The target is a bacterial toxin, with this sequence: MKPINWNSDKNVALKIERGVSFEEVLVAISQGALLDVVIHPNEEKYQNQRIFIVRIRGYAYLVPFVETDGEIFLKTVIPSRNATKRYISKGKNNE

The starting nanobody, numbered sequentially along its chain, is: QLQLVESGGGLVQAGGSMRLSCAASGSIHYMRIGWHRQAPGKQRELVAAILLGLITYDDSVKGRFTISRDNTKNTVYLQMNSLKVEDTAVYYCARERRGSGEWDYWGQGTQVTVSS

All structures and outcomes here come from computational predictions assessed at the binding interface, not from measurements.

What does G53V do in the binder's CDR2? It is a predicted gain, and this variant becomes the current lead. Glycine only grazes target M1, whereas valine rests against both M1 and I4, so added hydrophobic contact may help in this setting. Elsewhere, binder R69 also reaches M1, while binder R98 loses its salt bridge to target D36.

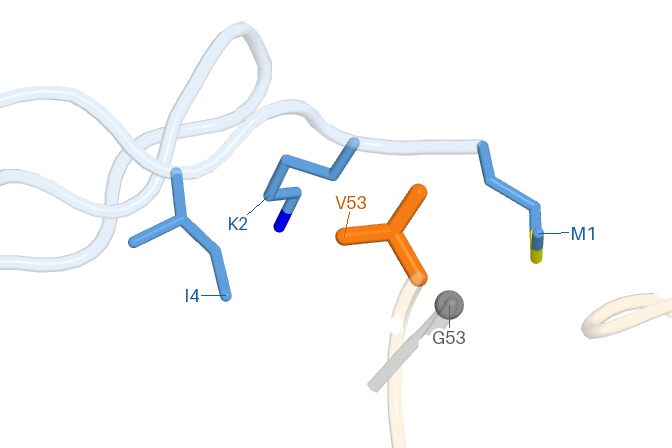
G53V near target M1, K2 and I4, with the old side chain in gray, the new one in orange and target residues in blue. Throughout, dashed lines are the polar contacts of just the one model drawn; the text counts only contacts that most of the models share.

How does R32T fare in CDR1? The calculation strongly disfavors it. Arginine hydrogen-bonds to the backbone of target S30 and lies against Q31 and G32. Threonine makes no lasting contact, and the nanobody settles into a different pose, probably because the short side chain cannot span the gap.

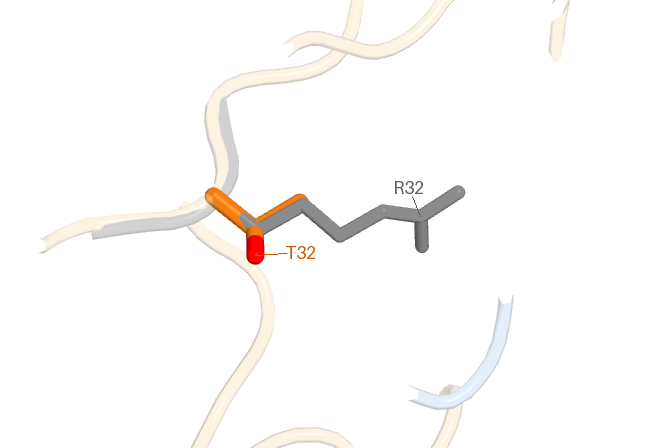
R32T with the two binders superimposed and no target residue near enough to be drawn.

What comes of L54W in CDR2? It brings a large predicted loss. Tryptophan meets the same target residues as leucine: I4, L26, I29 and S30. Although the R98 salt bridge returns, binder Y30 loses target F52, and binder R32 loses its hydrogen bond and its contact with target G32. The bulky ring may push neighboring parts of the interface apart.

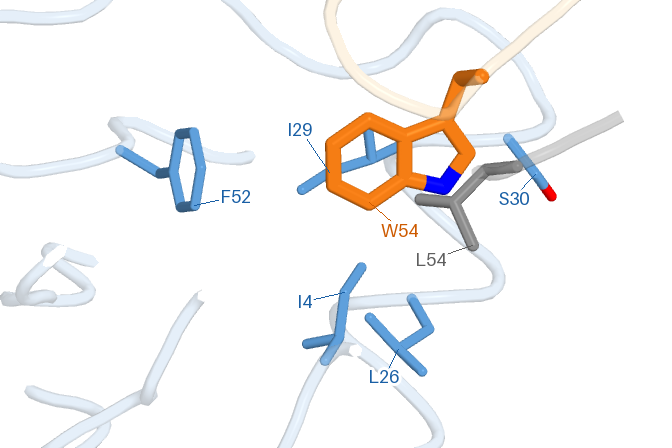
L54W among target I4, L26, I29, S30 and F52.

What about R32K, which keeps the positive charge? This variant underperforms the current lead in silico. Lysine retains the hydrogen bond to the target S30 backbone but not arginine's contacts with Q31 and G32, and binder L54 slips away from target I4 and L26. Charge alone seems insufficient, perhaps because arginine's flat guanidinium group also supplies a packing surface.

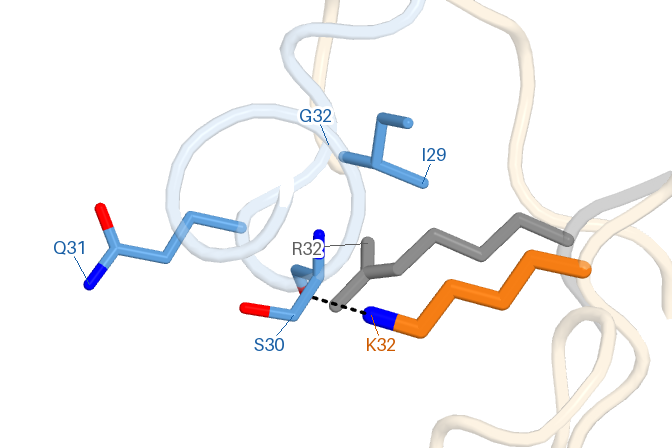
R32K beside target I29, S30, Q31 and G32.

How does CDR1 respond to H29Q? The substitution is predicted to be very harmful. Glutamine still hydrogen-bonds to target E67, but without the close packing of the histidine ring. Other contacts shift too, and binder T56 loses its hydrogen bond to target S30. The rigid ring may help seat the loop in a way that a flexible amide cannot.

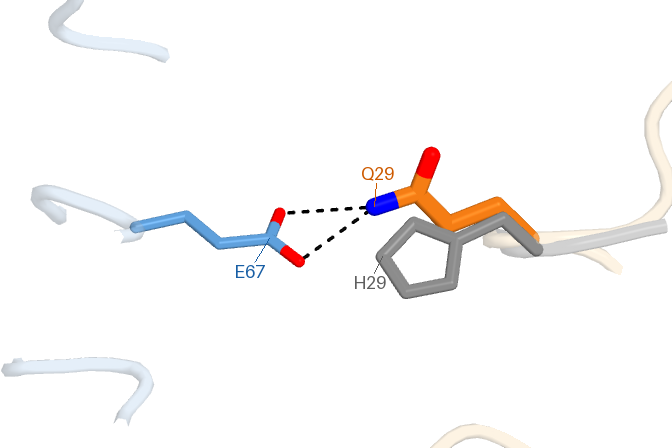
H29Q next to target E67.

What if two neighbors change together, in H29W/Y30M? The pair is heavily disfavored by the calculation, which finds no reliable placement for the nanobody. In the current lead, both residues hydrogen-bond to target E67, and the tyrosine lies against target V37, R50, F52 and F65. Methionine lacks tyrosine's ring and hydroxyl, and tryptophan needs more room than histidine, so either could be responsible.

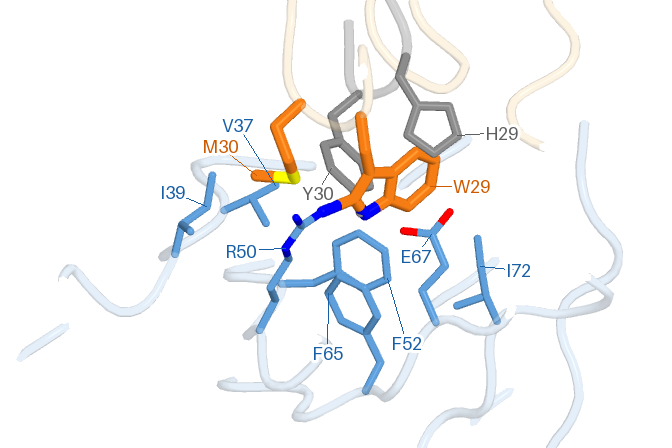
H29W/Y30M with target V37, I39, R50, F52, F65, E67 and I72.

What is the effect of T56S in CDR2? It is predicted to be neutral, and the current lead keeps threonine. Both residues hydrogen-bond to the backbone of target S30, which suggests that threonine's methyl group contributes little. A new contact between binder R98 and target N94 brings no evident advantage.

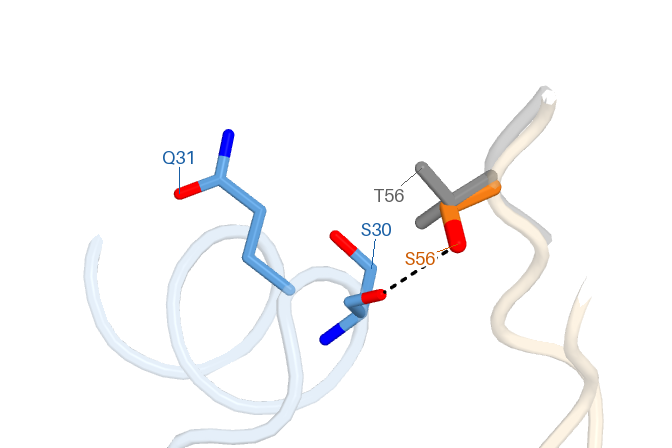
T56S beside target S30 and Q31.

In CDR3, what follows from G99M? The predicted loss is large. The glycine backbone hydrogen-bonds to target R55, but with methionine the complex cannot be modelled with confidence. Glycine fits tight spaces and allows unusual backbone angles, and the loop may depend on either property.

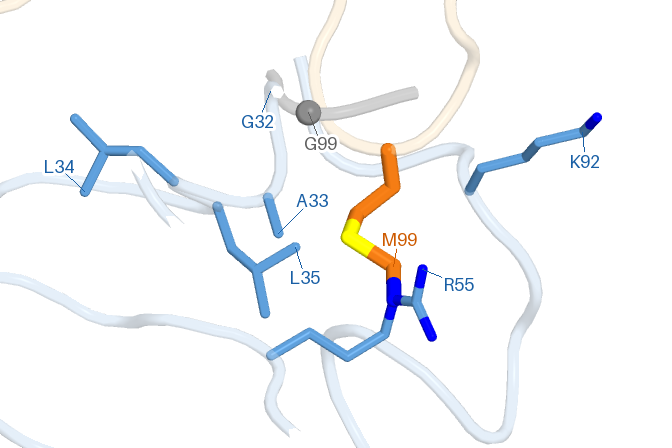
G99M with target G32, A33, L34, L35, R55 and K92.

Further along CDR3, how does S100T/E102I compare? It outperforms the current lead in silico, and both substitutions are carried forward. Neither position touches the target consistently before or after, so the contacts do not explain the gain. Beta-branched side chains might steady the loop, or removing a negative charge might help, but the two substitutions' effects cannot be separated.

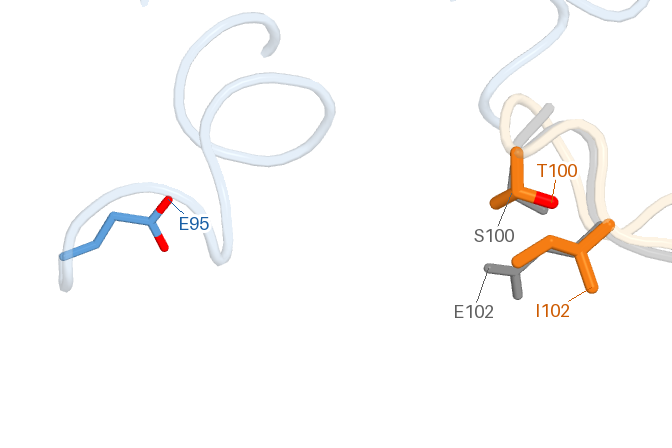
S100T/E102I shown with target E95.

What happens with R32L/L52F, spanning CDR1 and CDR2? The combination is predicted to be highly deleterious, and its pose is uncertain. Leucine's side chain cannot replace arginine's hydrogen bond to target S30. Phenylalanine, meanwhile, may crowd the spot where binder L52 meets target F52 and I72. The earlier losses at position 32 make R32L a suspect without clearing L52F.

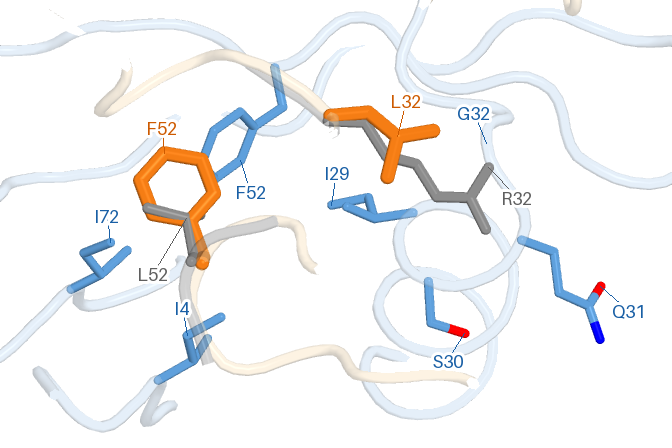
R32L/L52F overlaid on the earlier pose, with target I4, I29, S30, Q31, G32, F52 and I72.

Does moving a side-chain branch, with L51I in CDR2, make a difference? The calculation favors it, and the variant becomes the current lead. Isoleucine touches target I29 and L34 just as leucine does, while binder Y30 loses contact with target R50. The contacts offer no clear reason for the gain, though isoleucine's shape may suit this hydrophobic patch better.

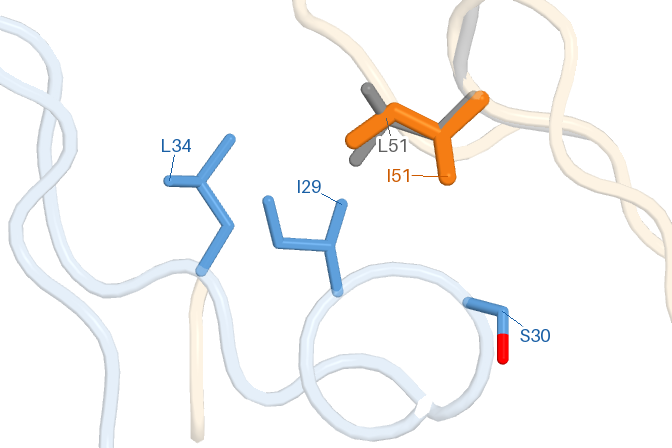
L51I near target I29, S30 and L34.

How does E96S in CDR3 turn out? It is a predicted loss. Glutamate only brushes target G32, and serine makes no consistent contact. Binder G99 gains a backbone hydrogen bond to target L34, but binder I51 and R98 lose their packing against that leucine, and binder T56 parts from target S30. The glutamate may act indirectly, by supporting the loop's shape.

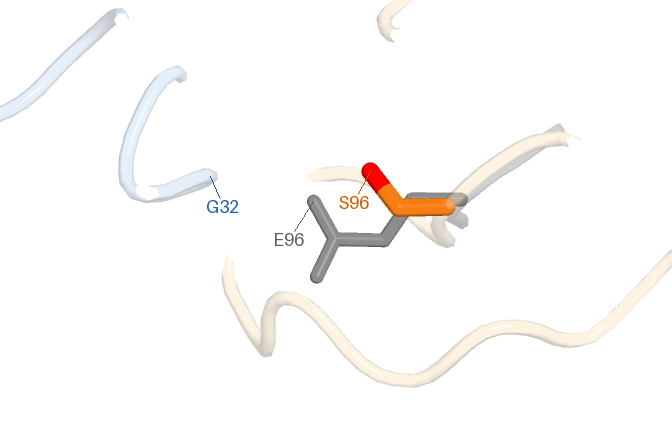
E96S near target G32.

What does V53G, a return to glycine, do at this stage? It is predicted to be harmless but no improvement, so valine stays. Its contacts with target M1 and I4 shrink to a faint touch on M1. Since valine is favored in the starting sequence, its value may depend on the rest of the binder, but the contacts do not show why.

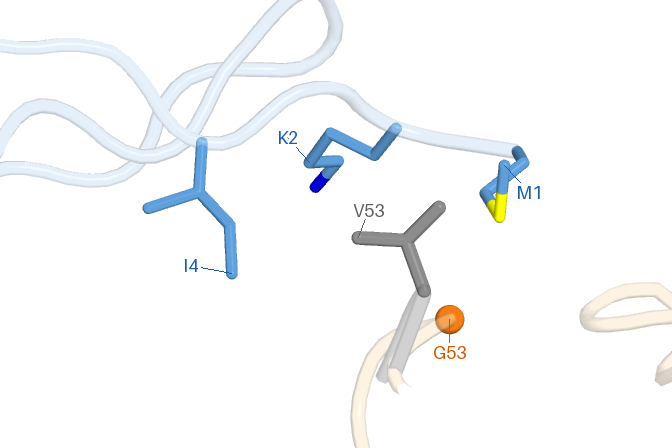
V53G with target M1, K2 and I4.

Back in CDR1, what is the result of R32S? The variant badly underperforms in silico and has no dependable pose. Serine can form hydrogen bonds, but it is probably too short to reach the stretch from target S30 to G32 that arginine covers. This agrees with the result for threonine.

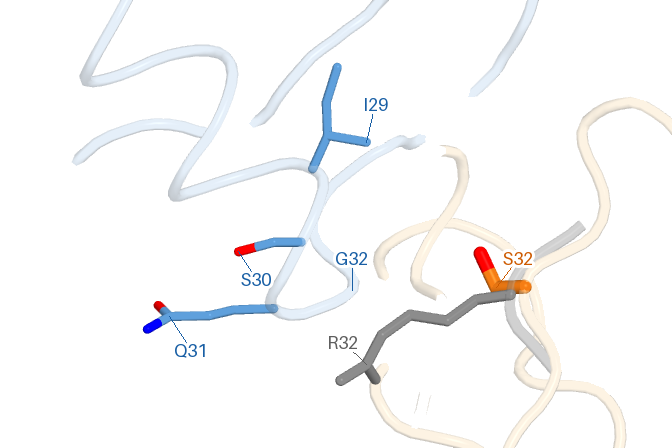
R32S overlaid on the earlier pose, with target I29, S30, Q31 and G32.

How does another leucine-to-isoleucine substitution, L54I, fare? It is strongly disfavored by the calculation. Both side chains meet target I4, L26, I29 and S30, and the only contact lost is between binder R32 and target Q31. That hardly explains so large an effect, although branching near the backbone may fit poorly against the target helix.

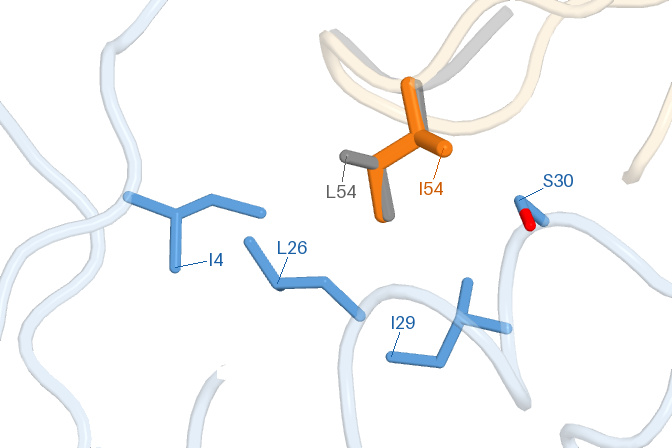
L54I among target I4, L26, I29 and S30.

What does T56N/E96L do across CDR2 and CDR3? It produces a large predicted loss, leaving the nanobody's placement unresolved. In the current lead, threonine rests against target S30 and glutamate skims target G32. Asparagine may fit less well than a small hydroxyl side chain, or losing glutamate may disturb CDR3, as E96S suggests. Neither substitution can be singled out.

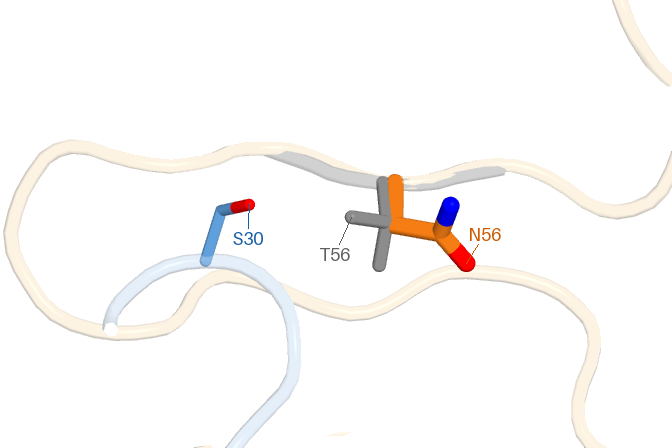
T56N overlaid on the earlier pose, beside target S30.

And what of I51T/T100S? It is predicted to be very harmful, with no trustworthy model of the complex. In the current lead, binder I51 sits against target I29 and L34, and binder T100 now touches target N93. A smaller, polar threonine plausibly suits the hydrophobic patch poorly, but trimming position 100 may contribute as well.

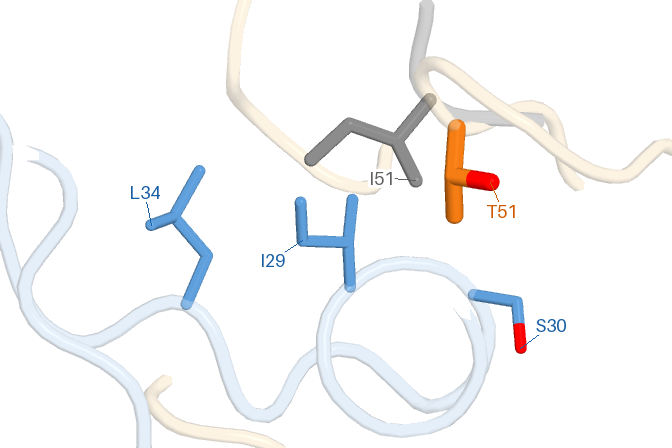
I51T near target I29, S30 and L34.

The best design overall carries L51I/G53V/S100T/E102I. It far outperforms the starting nanobody in silico, and its interface is predicted with confidence. Its sequence is: QLQLVESGGGLVQAGGSMRLSCAASGSIHYMRIGWHRQAPGKQRELVAAIILVLITYDDSVKGRFTISRDNTKNTVYLQMNSLKVEDTAVYYCARERRGTGIWDYWGQGTQVTVSS

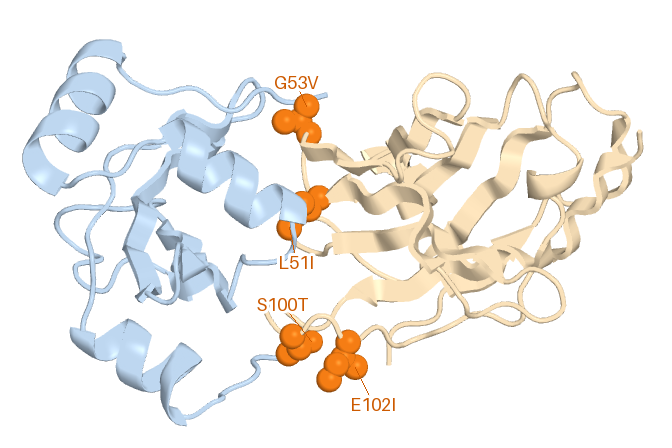
The whole final complex, with the target in pale blue, the binder in pale orange and the L51I/G53V/S100T/E102I side chains as orange spheres.

Against this toxin, the predictions favor a hydrophobic CDR2 with closely matched shapes. Binder I51 covers target I29 and L34, binder L52 meets target I4, F52 and I72, and binder L54 lies against target I4 and the helix bearing L26, I29 and S30. Isoleucine is preferred at 51 but leucine at 54, where both isoleucine and tryptophan are large predicted losses. Valine at 53 adds contact with target M1 and I4, though it appears dispensable in the final sequence. At 56, threonine or serine serves about equally.

In CDR1, the calculation favors the rings of H29 and Y30, which both hydrogen-bond to target E67, with the tyrosine also covering target V37, F52 and F65. Binder position 32 calls for arginine, which both bonds to the target S30 backbone and lies against Q31 and G32. Even lysine falls short.

In CDR3, the favored design pairs binder R98 with target D36 in a salt bridge and keeps G99, whose backbone hydrogen-bonds to target G32 and R55. It also retains binder E96 and carries T100 with I102, a pair whose benefit is seen only jointly. The predictions argue against shortening binder R32, removing the ring at 29, adding bulk at 54 or 99, and assuming that a conservative substitution or a lightly contacting position is safe.